Engineer: The site on bovine tubulin-folding cofactor B mixes aromatic and aliphatic side chains with charged ones, so a binder has to cover greasy surface without leaving buried charges unpaired. We have a 63-residue minibinder, two helices joined by a loop.

The target is: MEVTGLSAPTVNVFISSSLNSFRSQKRYSRSLTVAEFKCKLQLVVGSPASCMELELYGPDDKFCCKLDQDDALLGSYPVDDGCRIHVIDHSGARLGEYEDISKVEKYEISQEAYEQRQDSIRSFLKRNKLGRFNEEERAQQEAENSQRLIEEEAQASTIPVGSRCEVRTPGQPPRRGTVMYVGLTDFKPGYWIGIRYDEPLGKNDGSVNGKRYFECQAKYGAFVKPSVVTVGDFPEEDYGLDEM

The starting binder is: QTLEEEIEEEFKKKKEKYLRYKKANEQIDGNGESDERYFNYVRNEFLEFAKAREIFLEEKKKQ

Predicted complex (target, then binder):
Amino acid sequence: MEVTGLSAPTVNVFISSSLNSFRSQKRYSRSLTVAEFKCKLQLVVGSPASCMELELYGPDDKFCCKLDQDDALLGSYPVDDGCRIHVIDHSGARLGEYEDISKVEKYEISQEAYEQRQDSIRSFLKRNKLGRFNEEERAQQEAENSQRLIEEEAQASTIPVGSRCEVRTPGQPPRRGTVMYVGLTDFKPGYWIGIRYDEPLGKNDGSVNGKRYFECQAKYGAFVKPSVVTVGDFPEEDYGLDEM
Amino acid sequence: QTLEEEIEEEFKKKKEKYLRYKKANEQIDGNGESDERYFNYVRNEFLEFAKAREIFLEEKKKQ
């Protein structure tokens, strides 16, 4: 029996996804089951565990095998430091199924009387080994949400309504506008900055899902997170055609 | 309240939340990485619960 690394039998692997070209490097215990490993991957790649197909590539980037036995240990596969785990995300097809049937199919509750024992959703999830994934991920997400709200409130407090600003997001040129709203919203949690852009670079008219937060021309309004907004001396760009 | 009713109620709640956020995404810039992470969490929570509901319904059909 070979025993190496008596301290922690972990493996340092690259994670990639069919959803994008990014890679991240993460360390995992070899004692995770594939099912448990998929649950940890949800936060890394953004795919739900039930929609993942996992492929193992060696350090030479050659395909090795699929991690298709959910009850098997990660360490039972030839995974070593420098390998890559590729996640194939199938969630798009699953979402399509629900969007197609949302207008037609309704589950009708059985009129059949219960025997005597009342089950609960918690009991059902436990006996099918489903609830643990939700509970751990939910607790972590709630902690992250709380921390994010504190940070967003602090950031939003530095952004007065009426300020001129510049919005910078990855992959887009900077866009200038006027801050029209700062605060919480009904459409998504956290603090949001409503902006009237100087050009029709936005997506709304100051309202979202029927609720008005400010007023502007259609396609001039936007809502962004405080972190991408810089307040300062950003005069409206005027290509005074009279001078040119 | 029966298990069936609890499952259907929770499914509708999670589905409505997902669809509301998806619809909002069409109307905002949504230019924050943390916002995208939270939307993905909401989407994935719905999909995982939808899987659980499918399991329940399959078990019920076999009875």

Analyst: Every structure and outcome here is computed, so each verdict reflects a prediction rather than a measurement.

Engineer: Comment on whether Glu6Met/Tyr41Phe/Glu54Lys in the binder favours or disfavours binding.

Analyst: It is predicted to do neither, so the start remains the working design. In the first helix, Met6 trades contact with target Ile121 for packing against Arg117 and Ser120. In the second, Phe41 still meets target Glu137, Arg138 and Gln141, suggesting those contacts need no hydroxyl. Lys54 gives up a salt bridge to target Arg94.

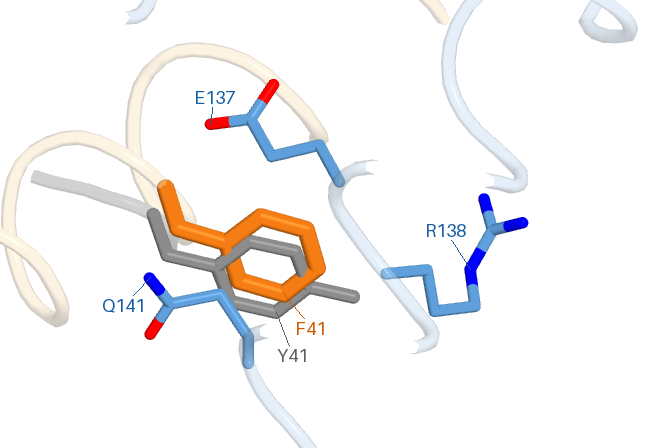
Tyr41Phe beside target Glu137, Arg138 and Gln141, with the old side chain gray, the new one orange and target residues blue. Dashes in these pictures mark polar contacts in a single prediction; a bond that most other predictions lack is treated as absent in the text.

Engineer: What happens to binding if we go with Tyr18Arg/Asp35Leu/Lys60His?

Analyst: Predicted binding gets far weaker, with no reliable placement of the binder. Tyr18 originally rests on target Leu95, Asp35 pairs with target Lys188 beside Trp192, and Lys60 is peripheral. Leucine cannot keep that charge pair, a plausible cost, though the swaps aren't separated.

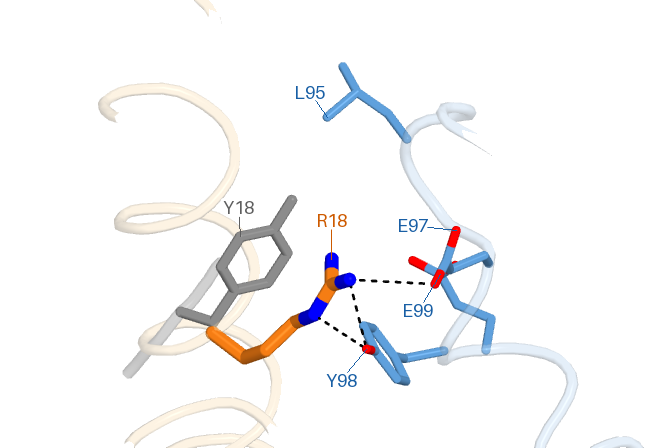
Tyr18Arg with target Leu95, Glu97, Tyr98 and Glu99.

Engineer: What's the verdict on Arg20Thr/Ile28Phe?

Analyst: Strongly unfavourable in the prediction, which yields no trustworthy complex. Arg20 only grazes the target, but Ile28, in the binder's loop, nestles among target Phe187, Lys188, Trp192, Val208 and Phe223. A phenyl ring may be too bulky there, although Thr20 could also contribute.

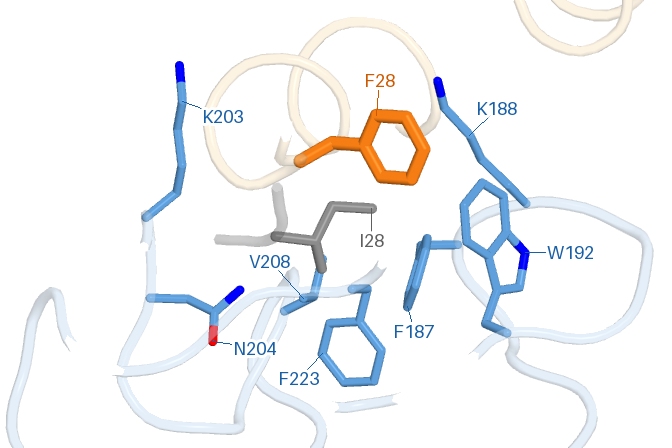
Ile28Phe among target Phe187, Lys188, Trp192, Val208 and Phe223.

Engineer: Does Tyr18Val/Gln27Lys/Lys51Tyr favour or disfavour binding?

Analyst: It heavily disfavours predicted binding, leaving no dependable arrangement to inspect. Gln27 normally lies against target Val208 and hydrogen-bonds to Asn209. Its amide can both donate and accept, whereas lysine's amine only donates. Val18 also removes the ring that meets target Leu95, while Lys51 has little contact to lose.

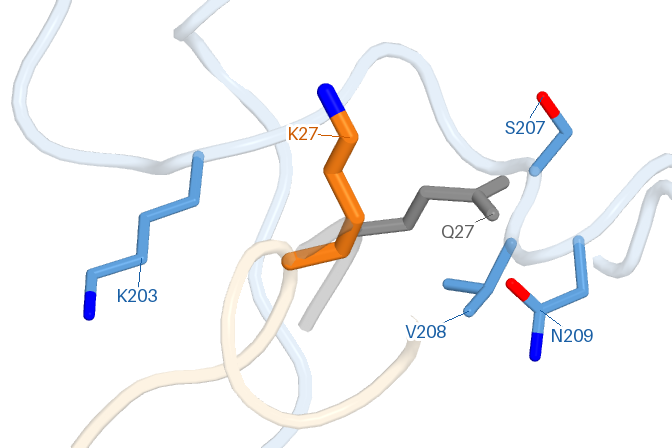
Gln27Lys near target Lys203, Ser207, Val208 and Asn209.

Engineer: What happens with Glu8Met/Tyr18Asn?

Analyst: Modelled binding gets weaker. Both sit in the first helix: position 8 loses its packing against target Tyr107, and the small, polar Asn18 hardly reaches target Leu95. Either loss could matter.

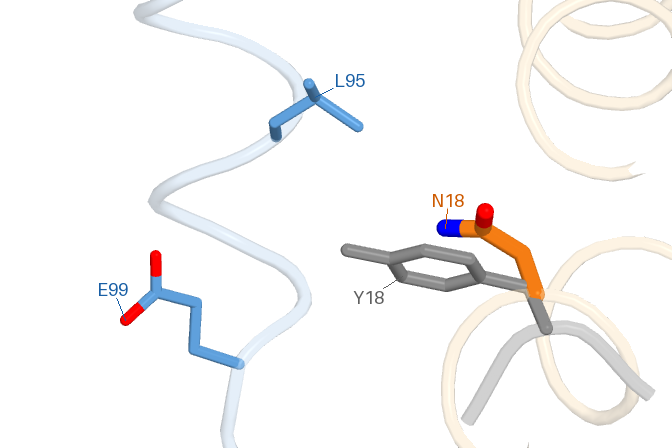
Tyr18Asn beside target Leu95 and Glu99.

Engineer: What's the verdict on Asn31Pro/Phe56Ala?

Analyst: Neutral, with predicted binding about unchanged, so we still hold the start. In the loop, Pro31 leaves target Thr169 and only brushes Lys188, Trp192 and Lys225. Ala56 still touches target Phe124 despite its size. The binder also shifts, so new contacts elsewhere may offset the losses.

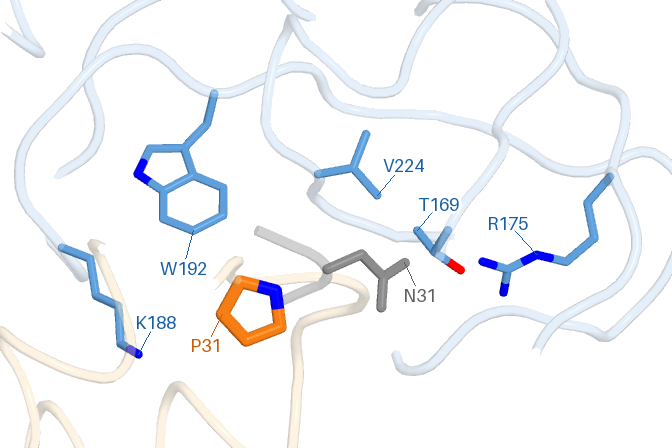
Asn31Pro with target Thr169, Arg175, Lys188, Trp192 and Val224.

Engineer: Comment on whether Lys13Glu/Lys15Met/Gly32Asp favours binding.

Analyst: It favours predicted binding, and this candidate becomes the working design. In the loop, Asp32 settles against target Lys225, where glycine has no stable contact. Met15 packs against target Val104 instead of skimming Tyr98, while position 13 stays unengaged. An acid beside lysine makes chemical sense, but the gain belongs to all three swaps together.

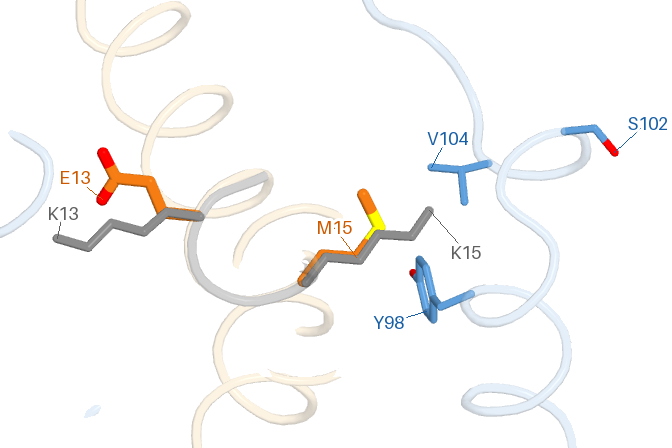
Lys15Met and Lys13Glu with target Tyr98, Ser102 and Val104.

Engineer: What happens to binding if we add Glu4Phe/Lys23Trp?

Analyst: It is expected to weaken. Phe4 loses glutamate's hydrogen bond to target Tyr107 and finds no steady partner. Position 23 leaves target Asn209 for Ser91, Gly92 and Leu95. The binder shifts, and its Phe11 and Tyr18 lose their packing, so the tryptophan's new contacts may come at the expense of existing ones.

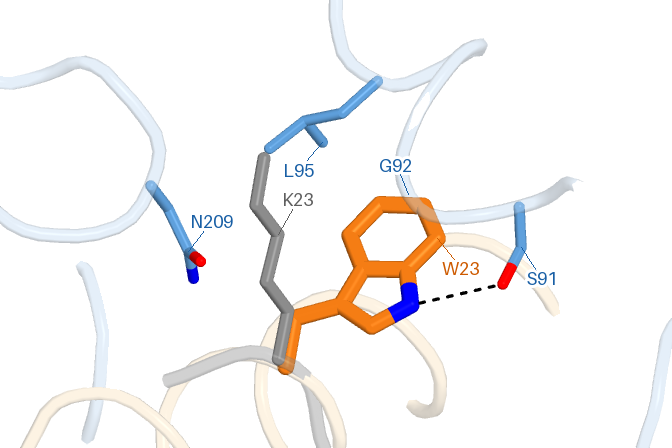
Lys23Trp, with the old binder laid onto the new pose, near target Ser91, Gly92, Leu95 and Asn209.

Engineer: And the verdict on Lys12Gln/Phe49Met?

Analyst: Neutral for computed binding, so neither is kept. Gln12 just brushes target Ser102, where lysine has no lasting contact. Met49, in the second helix, covers target Ile121 as phenylalanine does, suggesting that a flexible hydrophobic chain can stand in for the ring.

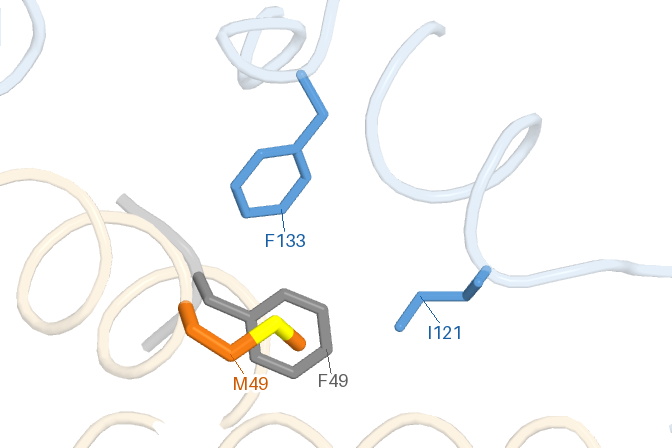
Phe49Met beside target Ile121 and Phe133.

Engineer: Does Met15Lys/Gly30Ser favour or disfavour binding?

Analyst: It favours binding in the prediction, and both enter the working design. The restored Lys15 lies against target Tyr98 instead of Val104. Ser30 meets target Trp192, whereas glycine only skirts its neighbours, and binder Asn31 gains a hydrogen bond to the backbone of target Pro170. A small side chain may seat the loop better, though the reversal at 15 could share the credit.

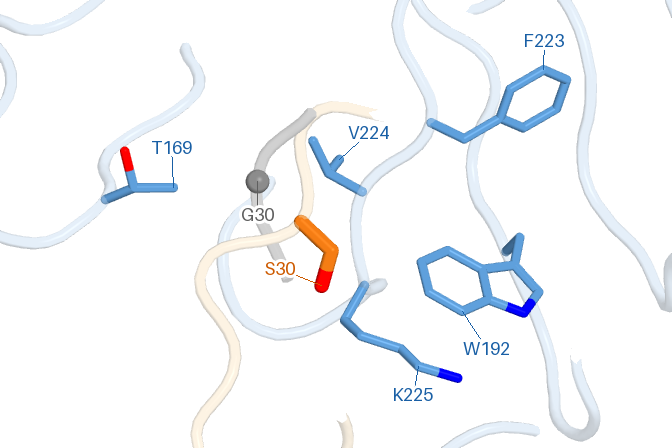
Gly30Ser among target Thr169, Trp192, Phe223, Val224 and Lys225.

Engineer: What happens if we go with Glu10Trp/Glu54Gln?

Analyst: Predicted binding probably gets weaker, so they are set aside. Trp10 reaches target Leu125, where glutamate only grazes Ile121. Gln54 loses the salt bridge to target Arg94 and a hydrogen bond to Tyr98, but also escapes the like charge of Glu97. Binder Ile7, Phe11 and Tyr21 lose some packing too, leaving the cause unclear.

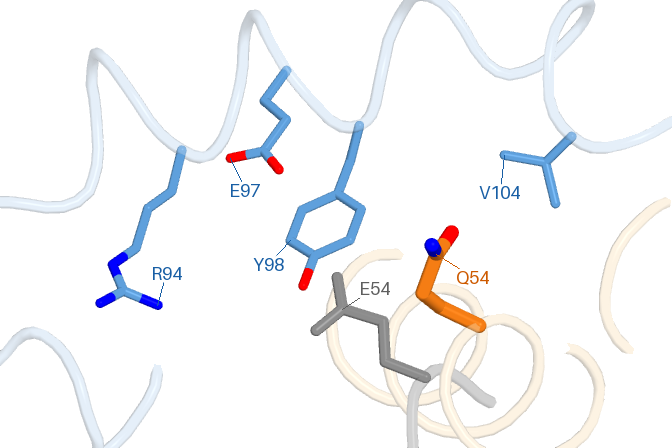
Glu54Gln with target Arg94, Glu97, Tyr98 and Val104.

Engineer: What's the verdict on Tyr18Phe/Glu48Asp?

Analyst: Neutral. Modelled binding is about the same, and the working design stands. Phe18 stays on target Leu95 without the hydrogen bond to Glu99. Since the arginine, valine and asparagine candidates all fare worse, the ring may be what counts, though each carries other swaps. The shorter Asp48 leaves target Pro48 and pairs with Arg132.

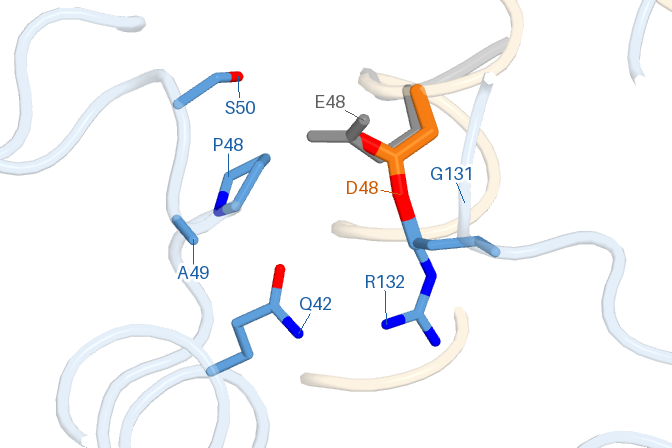
Glu48Asp near target Pro48, Ala49, Ser50 and Arg132.

Engineer: Comment on whether Glu13Phe/Ala24Leu favours or disfavours binding.

Analyst: It sharply disfavours predicted binding, and no convincing complex emerges. Glu13 has no steady partner in the working design, but Ala24, late in the first helix, sits directly against target Phe187. Leucine may overfill a space suited to a methyl group, though Phe13 can't be excluded.

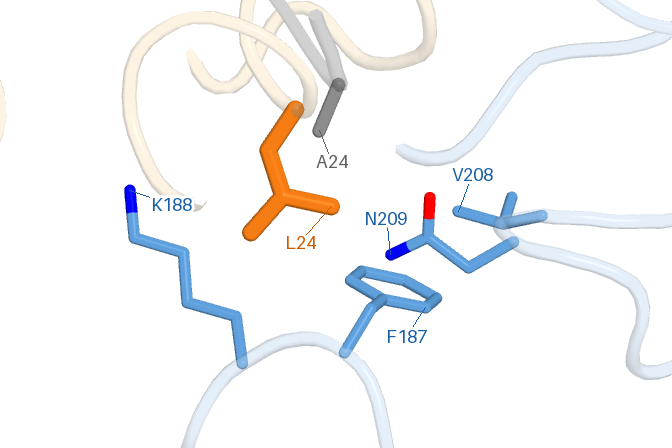
Ala24Leu beside target Phe187, Lys188, Val208 and Asn209.

Engineer: What happens with Tyr21Met/Ala52Leu?

Analyst: Nothing really; expected binding is roughly unchanged, and neither is carried forward. Met21 retains target Lys188 but loses the ring's contacts with Phe187 and Pro189. Leu52 reaches target Leu125 and Phe133, where alanine makes only glancing contact with the surface. One hydrophobic gain may balance the other loss.

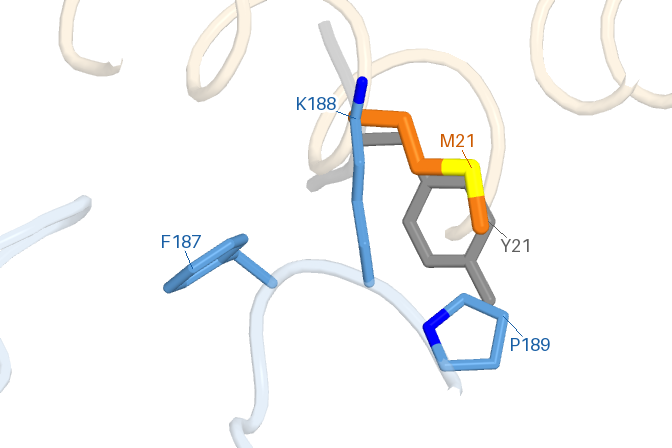
Tyr21Met with target Phe187, Lys188 and Pro189.

Engineer: What's the verdict on Asn31Pro/Glu48Leu?

Analyst: Unfavourable, with weaker predicted binding. Proline cannot donate the hydrogen bond to target Pro170 and also loses Thr169. Leu48 moves from target Pro48 to Leu130 and Gly131. The earlier Pro31 candidate is neutral in a loop lacking that bond, so either proline costs more now or Leu48 is the liability.

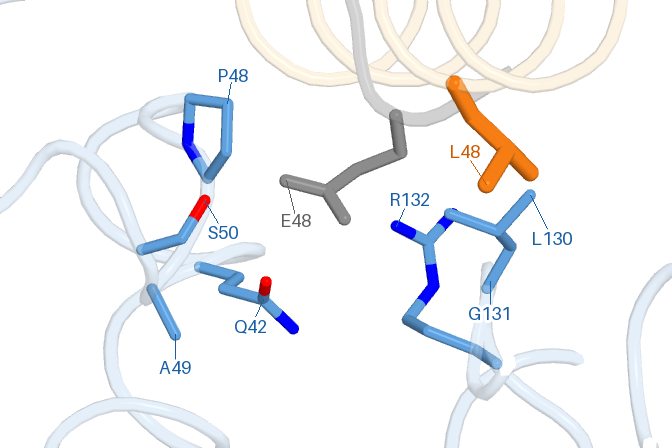
Glu48Leu near target Pro48, Leu130, Gly131 and Arg132.

Engineer: Does Glu6Met/Glu54Lys favour or disfavour binding?

Analyst: It slightly favours predicted binding, and both are kept. Met6 lies along target Arg117 and Ser120, replacing glutamate's faint contacts. Lys54 has no steady partner, giving up target Arg94 and Tyr98 but ending the repulsion with Glu97. Binder Arg20 also gains packing against target Phe187. The same pair is neutral alongside Tyr41Phe on the starting binder, so its benefit seems to depend on context.

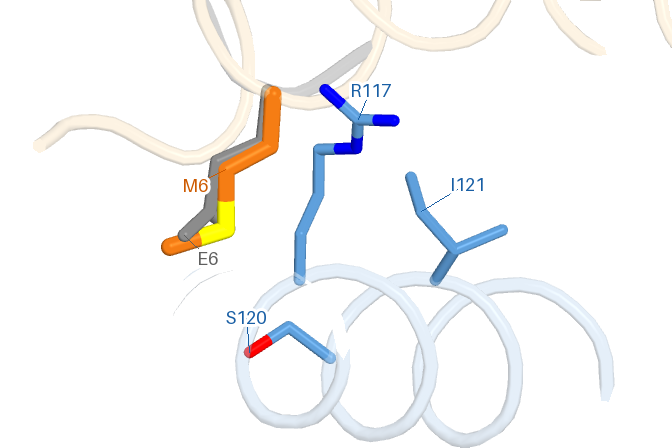
Glu6Met, with the old binder laid onto the new pose, beside target Arg117, Ser120 and Ile121.

Engineer: Which design comes out best overall?

Analyst: The one carrying Glu6Met/Lys13Glu/Gly30Ser/Gly32Asp/Glu54Lys. Its predicted binding is far better than the start's, with moderate confidence in the interface.

Its sequence is: QTLEEMIEEEFKEKKEKYLRYKKANEQIDSNDESDERYFNYVRNEFLEFAKARKIFLEEKKKQ

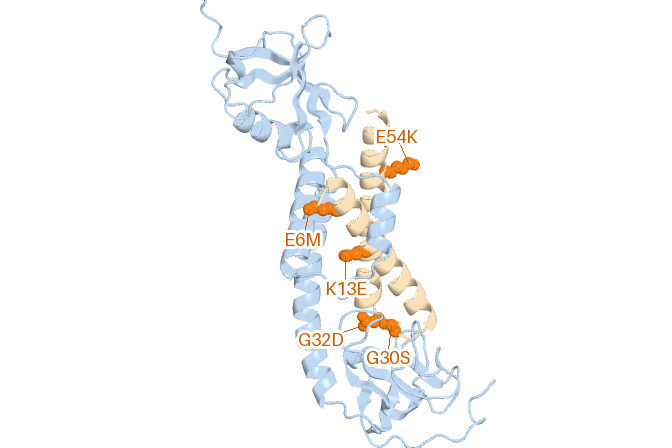
The whole final complex, with the target pale blue, the binder pale orange and side chains that differ from the start as orange spheres.

Engineer: So what does this target want from a binder?

Analyst: The predictions favour a closely fitted loop and flanking helix ends, though no swap is tested alone. On the binder, that means a small Ala24 against target Phe187, an aliphatic Ile28 among the target's aromatic rings, and a Gln27 amide for target Asn209. Small, polar Ser30 and Asn31 meet target Trp192 and Pro170. Binder acids Asp29, Asp32 and Asp35 face target Arg175, Lys225 and Lys188 respectively.

Along the helices, the favoured design surrounds target Arg117 with Met6, Glu9, Glu10 and Glu13, and covers target Ile121 and Phe124 with hydrophobic side chains at binder positions 3, 7, 49 and 56. Binder Tyr38 and Tyr41 lie against the target helix around Gln141. An aromatic residue at binder position 18 looks worth keeping, although it has no steady contact in the final complex.

The predictions disfavour candidates that add bulk at binder positions 23, 24 or 28, or replace Gln27 with lysine or Asp35 with leucine. A new hydrophobic contact is no guarantee of a predicted gain, especially when established ones are lost along the way.